The target is the S1 motif domain of translation initiation factor 2 subunit alpha from Thermoplasma acidophilum.

Target sequence: GDLVVVKITEVKNFGANGVLEEYPGVEGYIHISEVATGWVKHIRSYLREGQRVVCKVIGVNPERKVVDLSLK

Starting binder sequence: SARVRALARRKVQEILDRIESFEDRRELKKATADVADEVLAQAEADGLSDDEIDAIARAMYRAFVAIIERFERLRSQ

A model of the two together, with the target as the first chain:
Amino acid sequence: GDLVVVKITEVKNFGANGVLEEYPGVEGYIHISEVATGWVKHIRSYLREGQRVVCKVIGVNPERKVVDLSLK
Amino acid sequence: SARVRALARRKVQEILDRIESFEDRRELKKATADVADEVLAQAEADGLSDDEIDAIARAMYRAFVAIIERFERLRSQ
């Protein structure tokens, strides 16, 4: 997985949405299981809307222009 | 809290039952997160304590991780 800069646009209980600023039109998703090793009780302790984070790309759906992201 | 736990079990089972229908891992992950949001919203509406909500969330998390791992094994074969 390549590293990308992601701007977080929405933080939910079990995941976060973001946009890949280096690749216009491409969105990414960080599932709670990819935020840290083990159970994450408060995802907002790690991610907040507007935050820019470096993520690893661990899956790509080029047809839909979406990527599966990890902070681990 | 029995009612909310039964809802959680049913919704998680529905994902597992259709595991091969997901186009990719990201779609599966989004579905698990949507289930979590629905169940936790119901838990708050039913007035469950923070401890009860934490226990349900943790149980769903363990199930979702197992389901995602199963999906990956199915797609690697």

Every structure and every effect on binding described here is predicted by computation, not measured.

## Round 1: L40V

What happens when L40V shortens a leucine on helix 2 of the starting binder, our first template?

Prediction: The variant ranks far lower. Leu40 rests against the target's Asn13, whereas with valine the binder has no reliably modelled position on the target. Valine has less reach and is less comfortable in a helix, and either property may contribute.

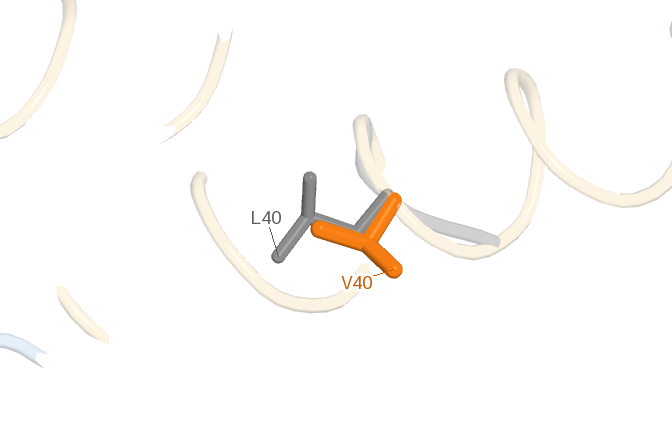
L40V with the old binder laid onto the new pose and no target residue near enough to draw; close-ups show the old side chain in gray, the new in orange and target residues in blue. The close-ups each come from a single predicted structure, whose polar contacts are dashed; a bond that most other predictions lack is treated as absent in the text.

## Round 2: R58F

Does it matter if R58F exchanges a positive charge on binder helix 3 for an aromatic ring?

Prediction: The design ranks about the same, and the template keeps Arg58. Both side chains lie against the target's Trp39, which suggests that a broad surface matters more here than charge. Elsewhere, binder Glu23 stops packing against target Arg64.

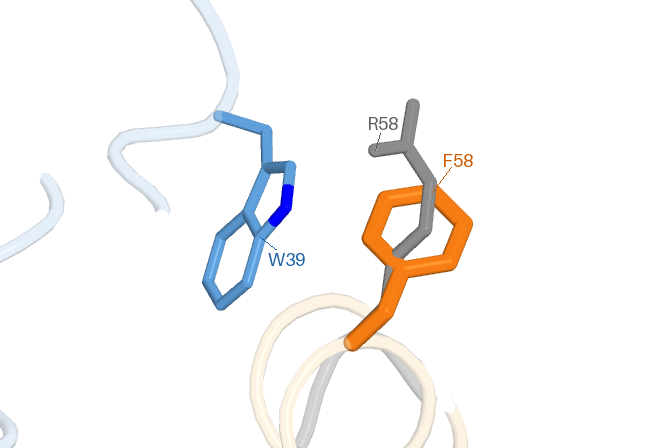
R58F beside the target's Trp39.

## Round 3: A33N

How does the design fare when A33N puts a larger, polar side chain in the middle of helix 2?

Prediction: It ranks far lower, so Ala33 stays. The alanine's methyl group sits against the target's Phe14, and no dependable complex emerges with asparagine. An amide probably fits poorly against that ring, needing both more room and hydrogen-bond partners.

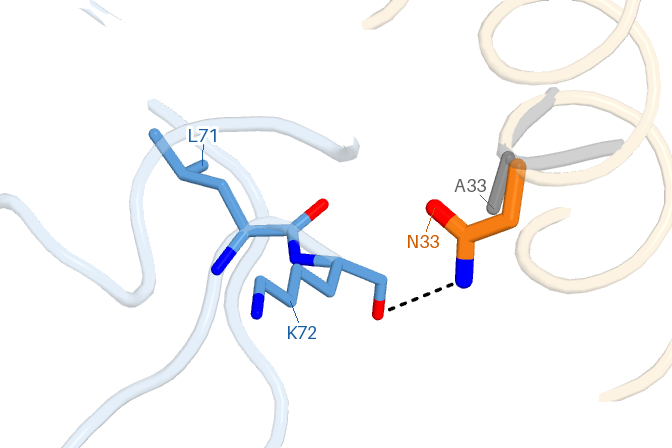
A33N with the old binder laid onto the new pose, showing the target's Leu71 and Lys72.

## Round 4: D54Q

What follows when D54Q replaces an acid on helix 3 with a longer, neutral amide?

Prediction: This edit ranks far lower than the template and is dropped. Asp54 packs against the target's Lys41, while the glutamine variant cannot be placed with confidence. A negative charge near the lysine may help, though no salt bridge is modelled between them.

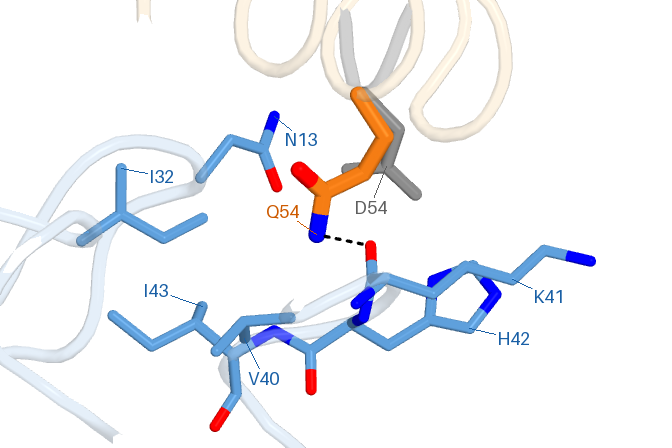
D54Q with the old binder laid onto the new pose, showing the target's Asn13, Ile32, Val40, Lys41, His42 and Ile43.

## Round 5: L40T

Where does L40T, which brings a small side chain with a hydroxyl to helix 2, leave the design?

Prediction: It ranks lower, and Leu40 remains. The binder's placement becomes uncertain, so nothing can be said to replace leucine's contact with target Asn13. Threonine, like valine, is short and branches next to the backbone, so the two may share a drawback, although threonine costs less.

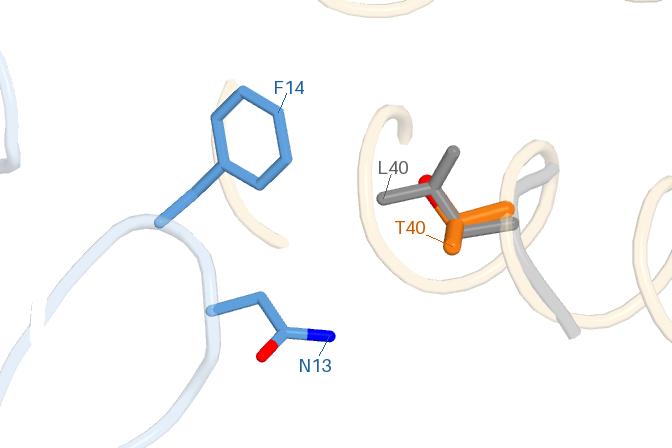
L40T with the target's Asn13 and Phe14.

## Round 6: I68V

What is the effect of I68V, which trims a single carbon from a side chain on helix 3?

Prediction: The trimmed design ranks lower and is set aside. Ile68 only grazes the target's His31, yet the valine variant lacks a trustworthy docked structure. So faint a contact hardly explains the result; isoleucine may instead support the binder's own packing.

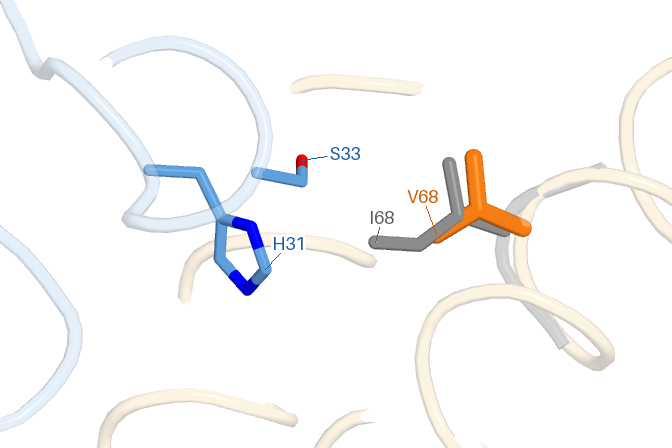
I68V near the target's His31 and Ser33.

## Round 7: D37E

What changes when D37E lengthens an acidic side chain on helix 2 while keeping its charge?

Prediction: The variant ranks higher and becomes the template. Asp37 forms a salt bridge with target Lys12 and a hydrogen bond with target Asn13. Glu37 gives up the salt bridge but packs against both residues, still bonds to Asn13, and adds hydrogen bonds to the target backbone at Asn13 and Phe14. Binder Leu40 also gains contact with Phe14. The extra reach appears to seat the acid better against this target loop.

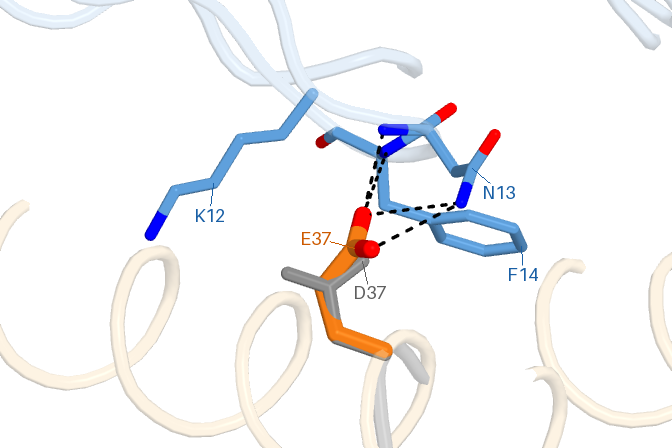
D37E with the target's Lys12, Asn13 and Phe14.

## Round 8: A57W

With Glu37 in place, how does helix 3 respond to A57W, a swap of a methyl group for a large double ring?

Prediction: The result ranks far lower, and the template keeps its alanine. Ala57 nestles against the target's Phe14 and Trp39, but tryptophan yields no convincing bound arrangement. Those two target rings probably leave too little space for another.

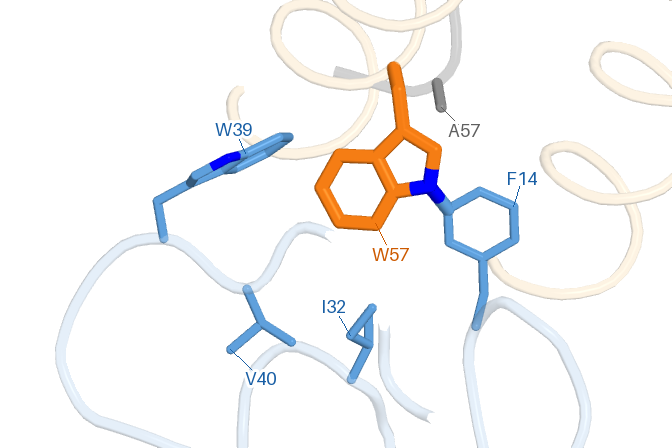
A57W among the target's Phe14, Ile32, Trp39 and Val40.

## Round 9: R25A

What comes of R25A, which cuts a long, charged side chain at the start of helix 2 back to a methyl group?

Prediction: This design ranks far higher and is the new template. Arg25 makes a salt bridge with target Asp68 and a hydrogen bond to the backbone of target Ile58, whereas Ala25 merely brushes Asp68. Binder Glu37 also loses its bond to the backbone of target Phe14. These losses do not explain the gain. Perhaps arginine crowds this spot, or costs more to immobilize and strip of water than its bonds repay.

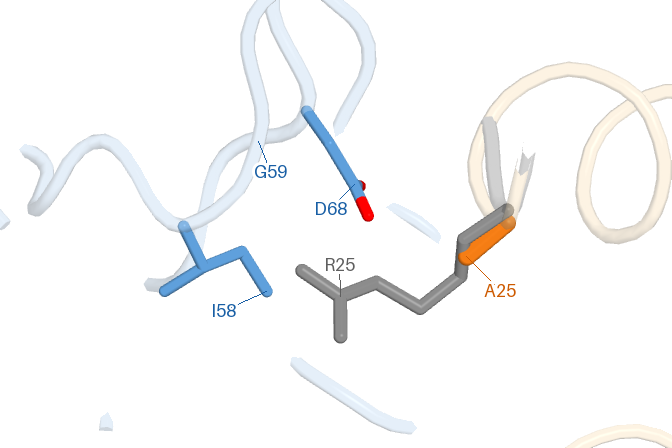
R25A with the target's Ile58, Gly59 and Asp68.

## Round 10: E23Q

What does E23Q do by removing a charge from a binder loop while preserving the side chain's shape?

Prediction: The neutral version ranks lower, so Glu23 is retained. Glutamate forms a hydrogen bond with target Asn61 and a salt bridge with target Arg64, while glutamine keeps only a glancing contact with Asn61. Those interactions seem to outweigh any repulsion between Glu23 and the target's nearby Glu63.

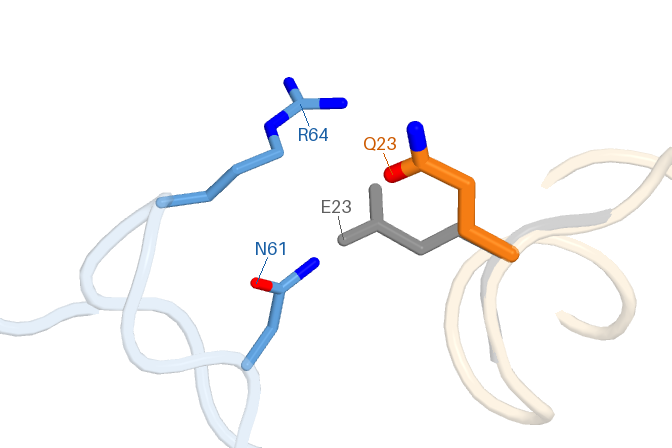
E23Q beside the target's Asn61 and Arg64.

## Round 11: L40S

How does L40S, placing a small polar residue on helix 2, compare with a template that now carries D37E+R25A?

Prediction: Serine ranks far lower and is not kept. Leu40 leans on the target's Asn13 in the template, and the variant has no well-defined binding position. Valine, threonine and serine are all shorter than leucine and less inclined to form helices, so reach and helix stability both remain possible reasons.

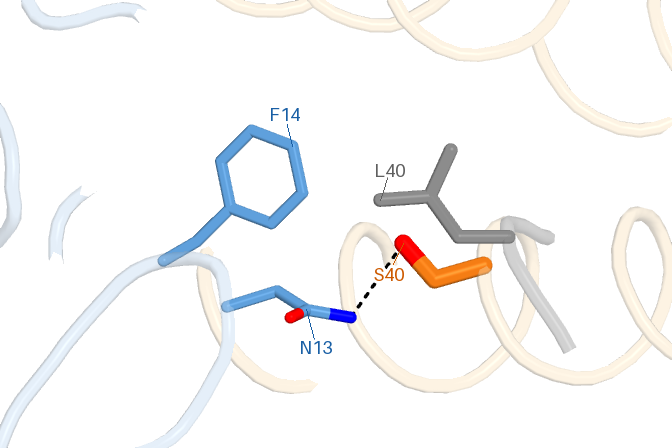
L40S with the target's Asn13 and Phe14.

## Round 12: E37L

What if E37L turns the glutamate on helix 2 into a hydrocarbon of similar size?

Prediction: The design ranks far lower, leaving Glu37 in the template. Glutamate packs against target Lys12 and Asn13 and hydrogen-bonds to both the side chain and backbone of Asn13. With leucine, the modelled complex is unreliable. Its side chain cannot form those bonds, which likely accounts for the drop.

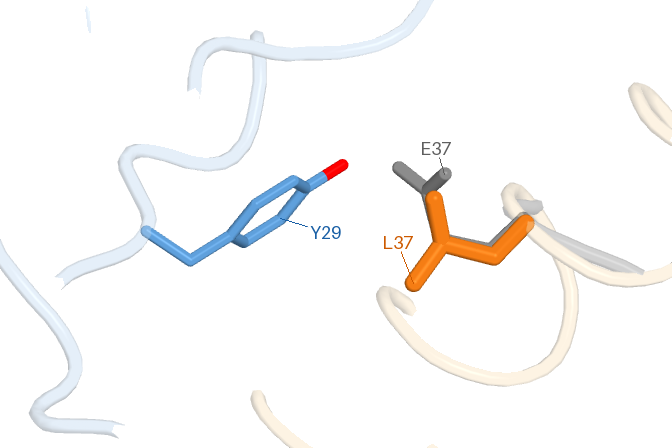
E37L with the old binder laid onto the new pose, showing the target's Tyr29.

## Round 13: A25L

Where does the design stand after A25L adds nonpolar bulk at the start of helix 2?

Prediction: It ranks far lower, and Ala25 stays. Leucine, like alanine, only skims the target's Asp68. Binder Arg26 and Lys29, however, both lose their packing against target Tyr29, even as binder Glu37 regains its bond to the backbone of target Phe14. Bulk here may shift the helix on the target, an idea consistent with alanine also outranking arginine.

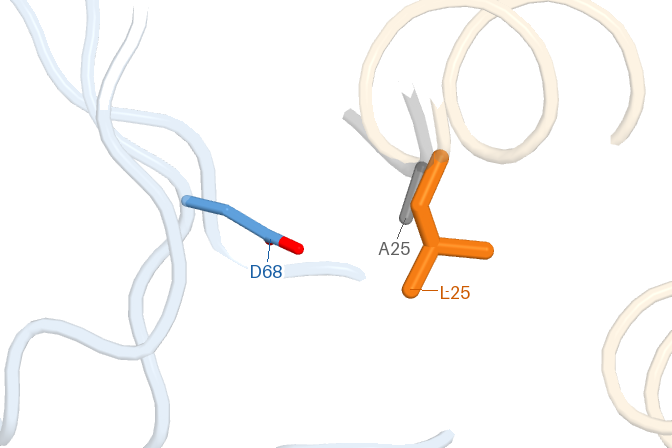
A25L next to the target's Asp68.

## Round 14: A63S

What results from A63S, which adds a hydroxyl to a small side chain on helix 3?

Prediction: The serine variant ranks higher and takes over as the template. Neither Ala63 nor Ser63 makes steady contact with the target, so the contacts offer no explanation. An indirect effect on how the binder's helices sit together is possible.

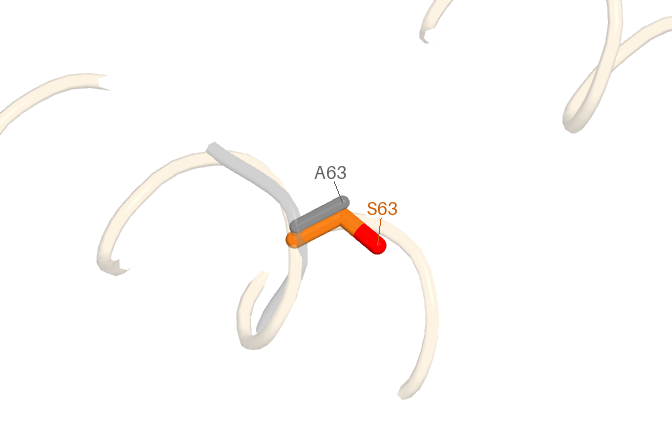
A63S, with no target residue close enough to be drawn.

## Round 15: R26F

How does an aromatic ring compare with arginine when R26F places it early in helix 2?

Prediction: The two rank about level, and the template keeps Arg26. Arginine lies against the target's Tyr29, Val66 and Asp68. Phenylalanine preserves the Tyr29 and Val66 contacts but not the one with Asp68, and binder Glu23 loses its hydrogen bond to target Asn61. Covering the tyrosine and valine may be this position's main job, and either side chain can do it.

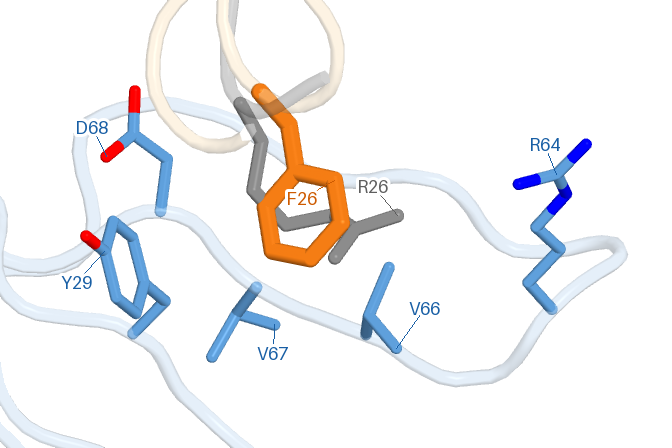
R26F with the target's Tyr29, Arg64, Val66, Val67 and Asp68.

## Round 16: E37W

What happens when E37W puts a large aromatic side chain in place of the acid on helix 2?

Prediction: Tryptophan ranks far lower, and the template is unchanged. Glu37 fits against target Lys12 and Asn13 and hydrogen-bonds to the latter, while the variant finds no credible position on the target. Like leucine, tryptophan lacks a side-chain oxygen to accept hydrogen bonds, and its size may add crowding.

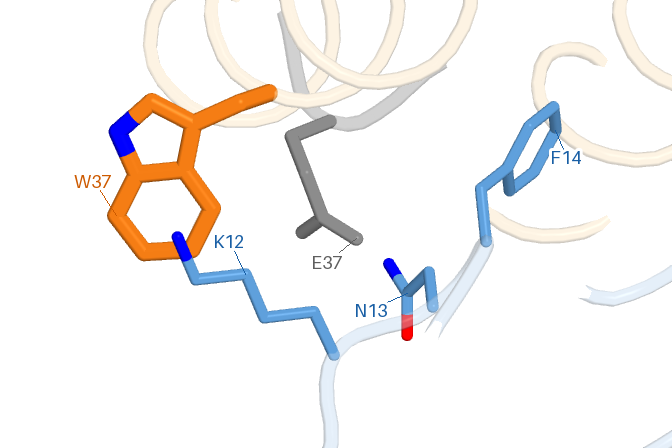
E37W with the target's Lys12, Asn13 and Phe14.

## The best design and what the target favors

The best design overall carries D37E+R25A+A63S. It ranks far higher than the start, and its interface is predicted with confidence.

Final binder sequence: SARVRALARRKVQEILDRIESFEDARELKKATADVAEEVLAQAEADGLSDDEIDAIARAMYRSFVAIIERFERLRSQ

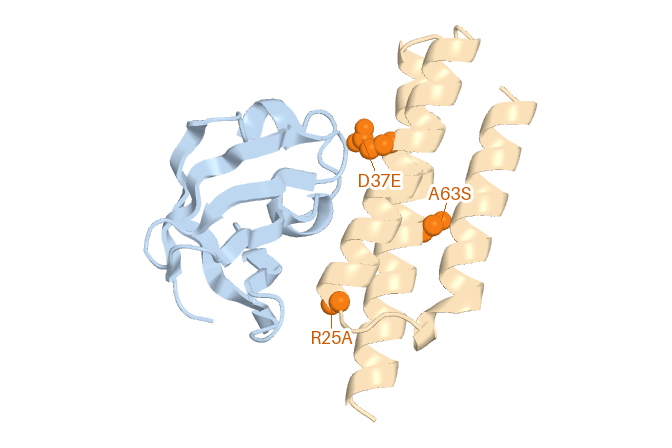
The whole final complex, with the target in pale blue, the binder in pale orange and the side chains changed by D37E+R25A+A63S as orange spheres.

The predictions favor a binder whose helices 2 and 3 fit closely around the target's Phe14 and Trp39. Binder Ala33, Ala36, Ala57, Tyr61 and Phe64 meet Phe14, while Ala57, Arg58 and Tyr61 meet Trp39. Alanine is preferred to the larger residues tried at 33 and 57, and position 58 accepts arginine or phenylalanine.

Around that patch, the predictions favor glutamate at binder position 37 to hydrogen-bond with target Asn13, leucine at 40 to pack against the same residue, and aspartate at 54 beside target Lys41. Toward the other end of the interface, they favor glutamate at 23 for target Asn61 and Arg64, a small alanine at 25, and arginine or phenylalanine at 26 over target Tyr29 and Val66. Binder Ser63 and Ile68 are also preferred, for reasons the contacts leave open.

Binder Lys29 forms salt bridges with target Glu34 and Asp68, and binder Asp24, Lys30 and Thr32 hydrogen-bond to target Asn61, Asn17 and His31, respectively. Like Ala36, Tyr61 and Phe64, these binder residues are never varied, so their importance rests on the modelled structure alone.

For predicted binding, the changes to avoid are added bulk at binder positions 25, 33 and 57, shorter side chains at 40 and 68, neutral amides at 23 and 54, and hydrophobic residues at 37.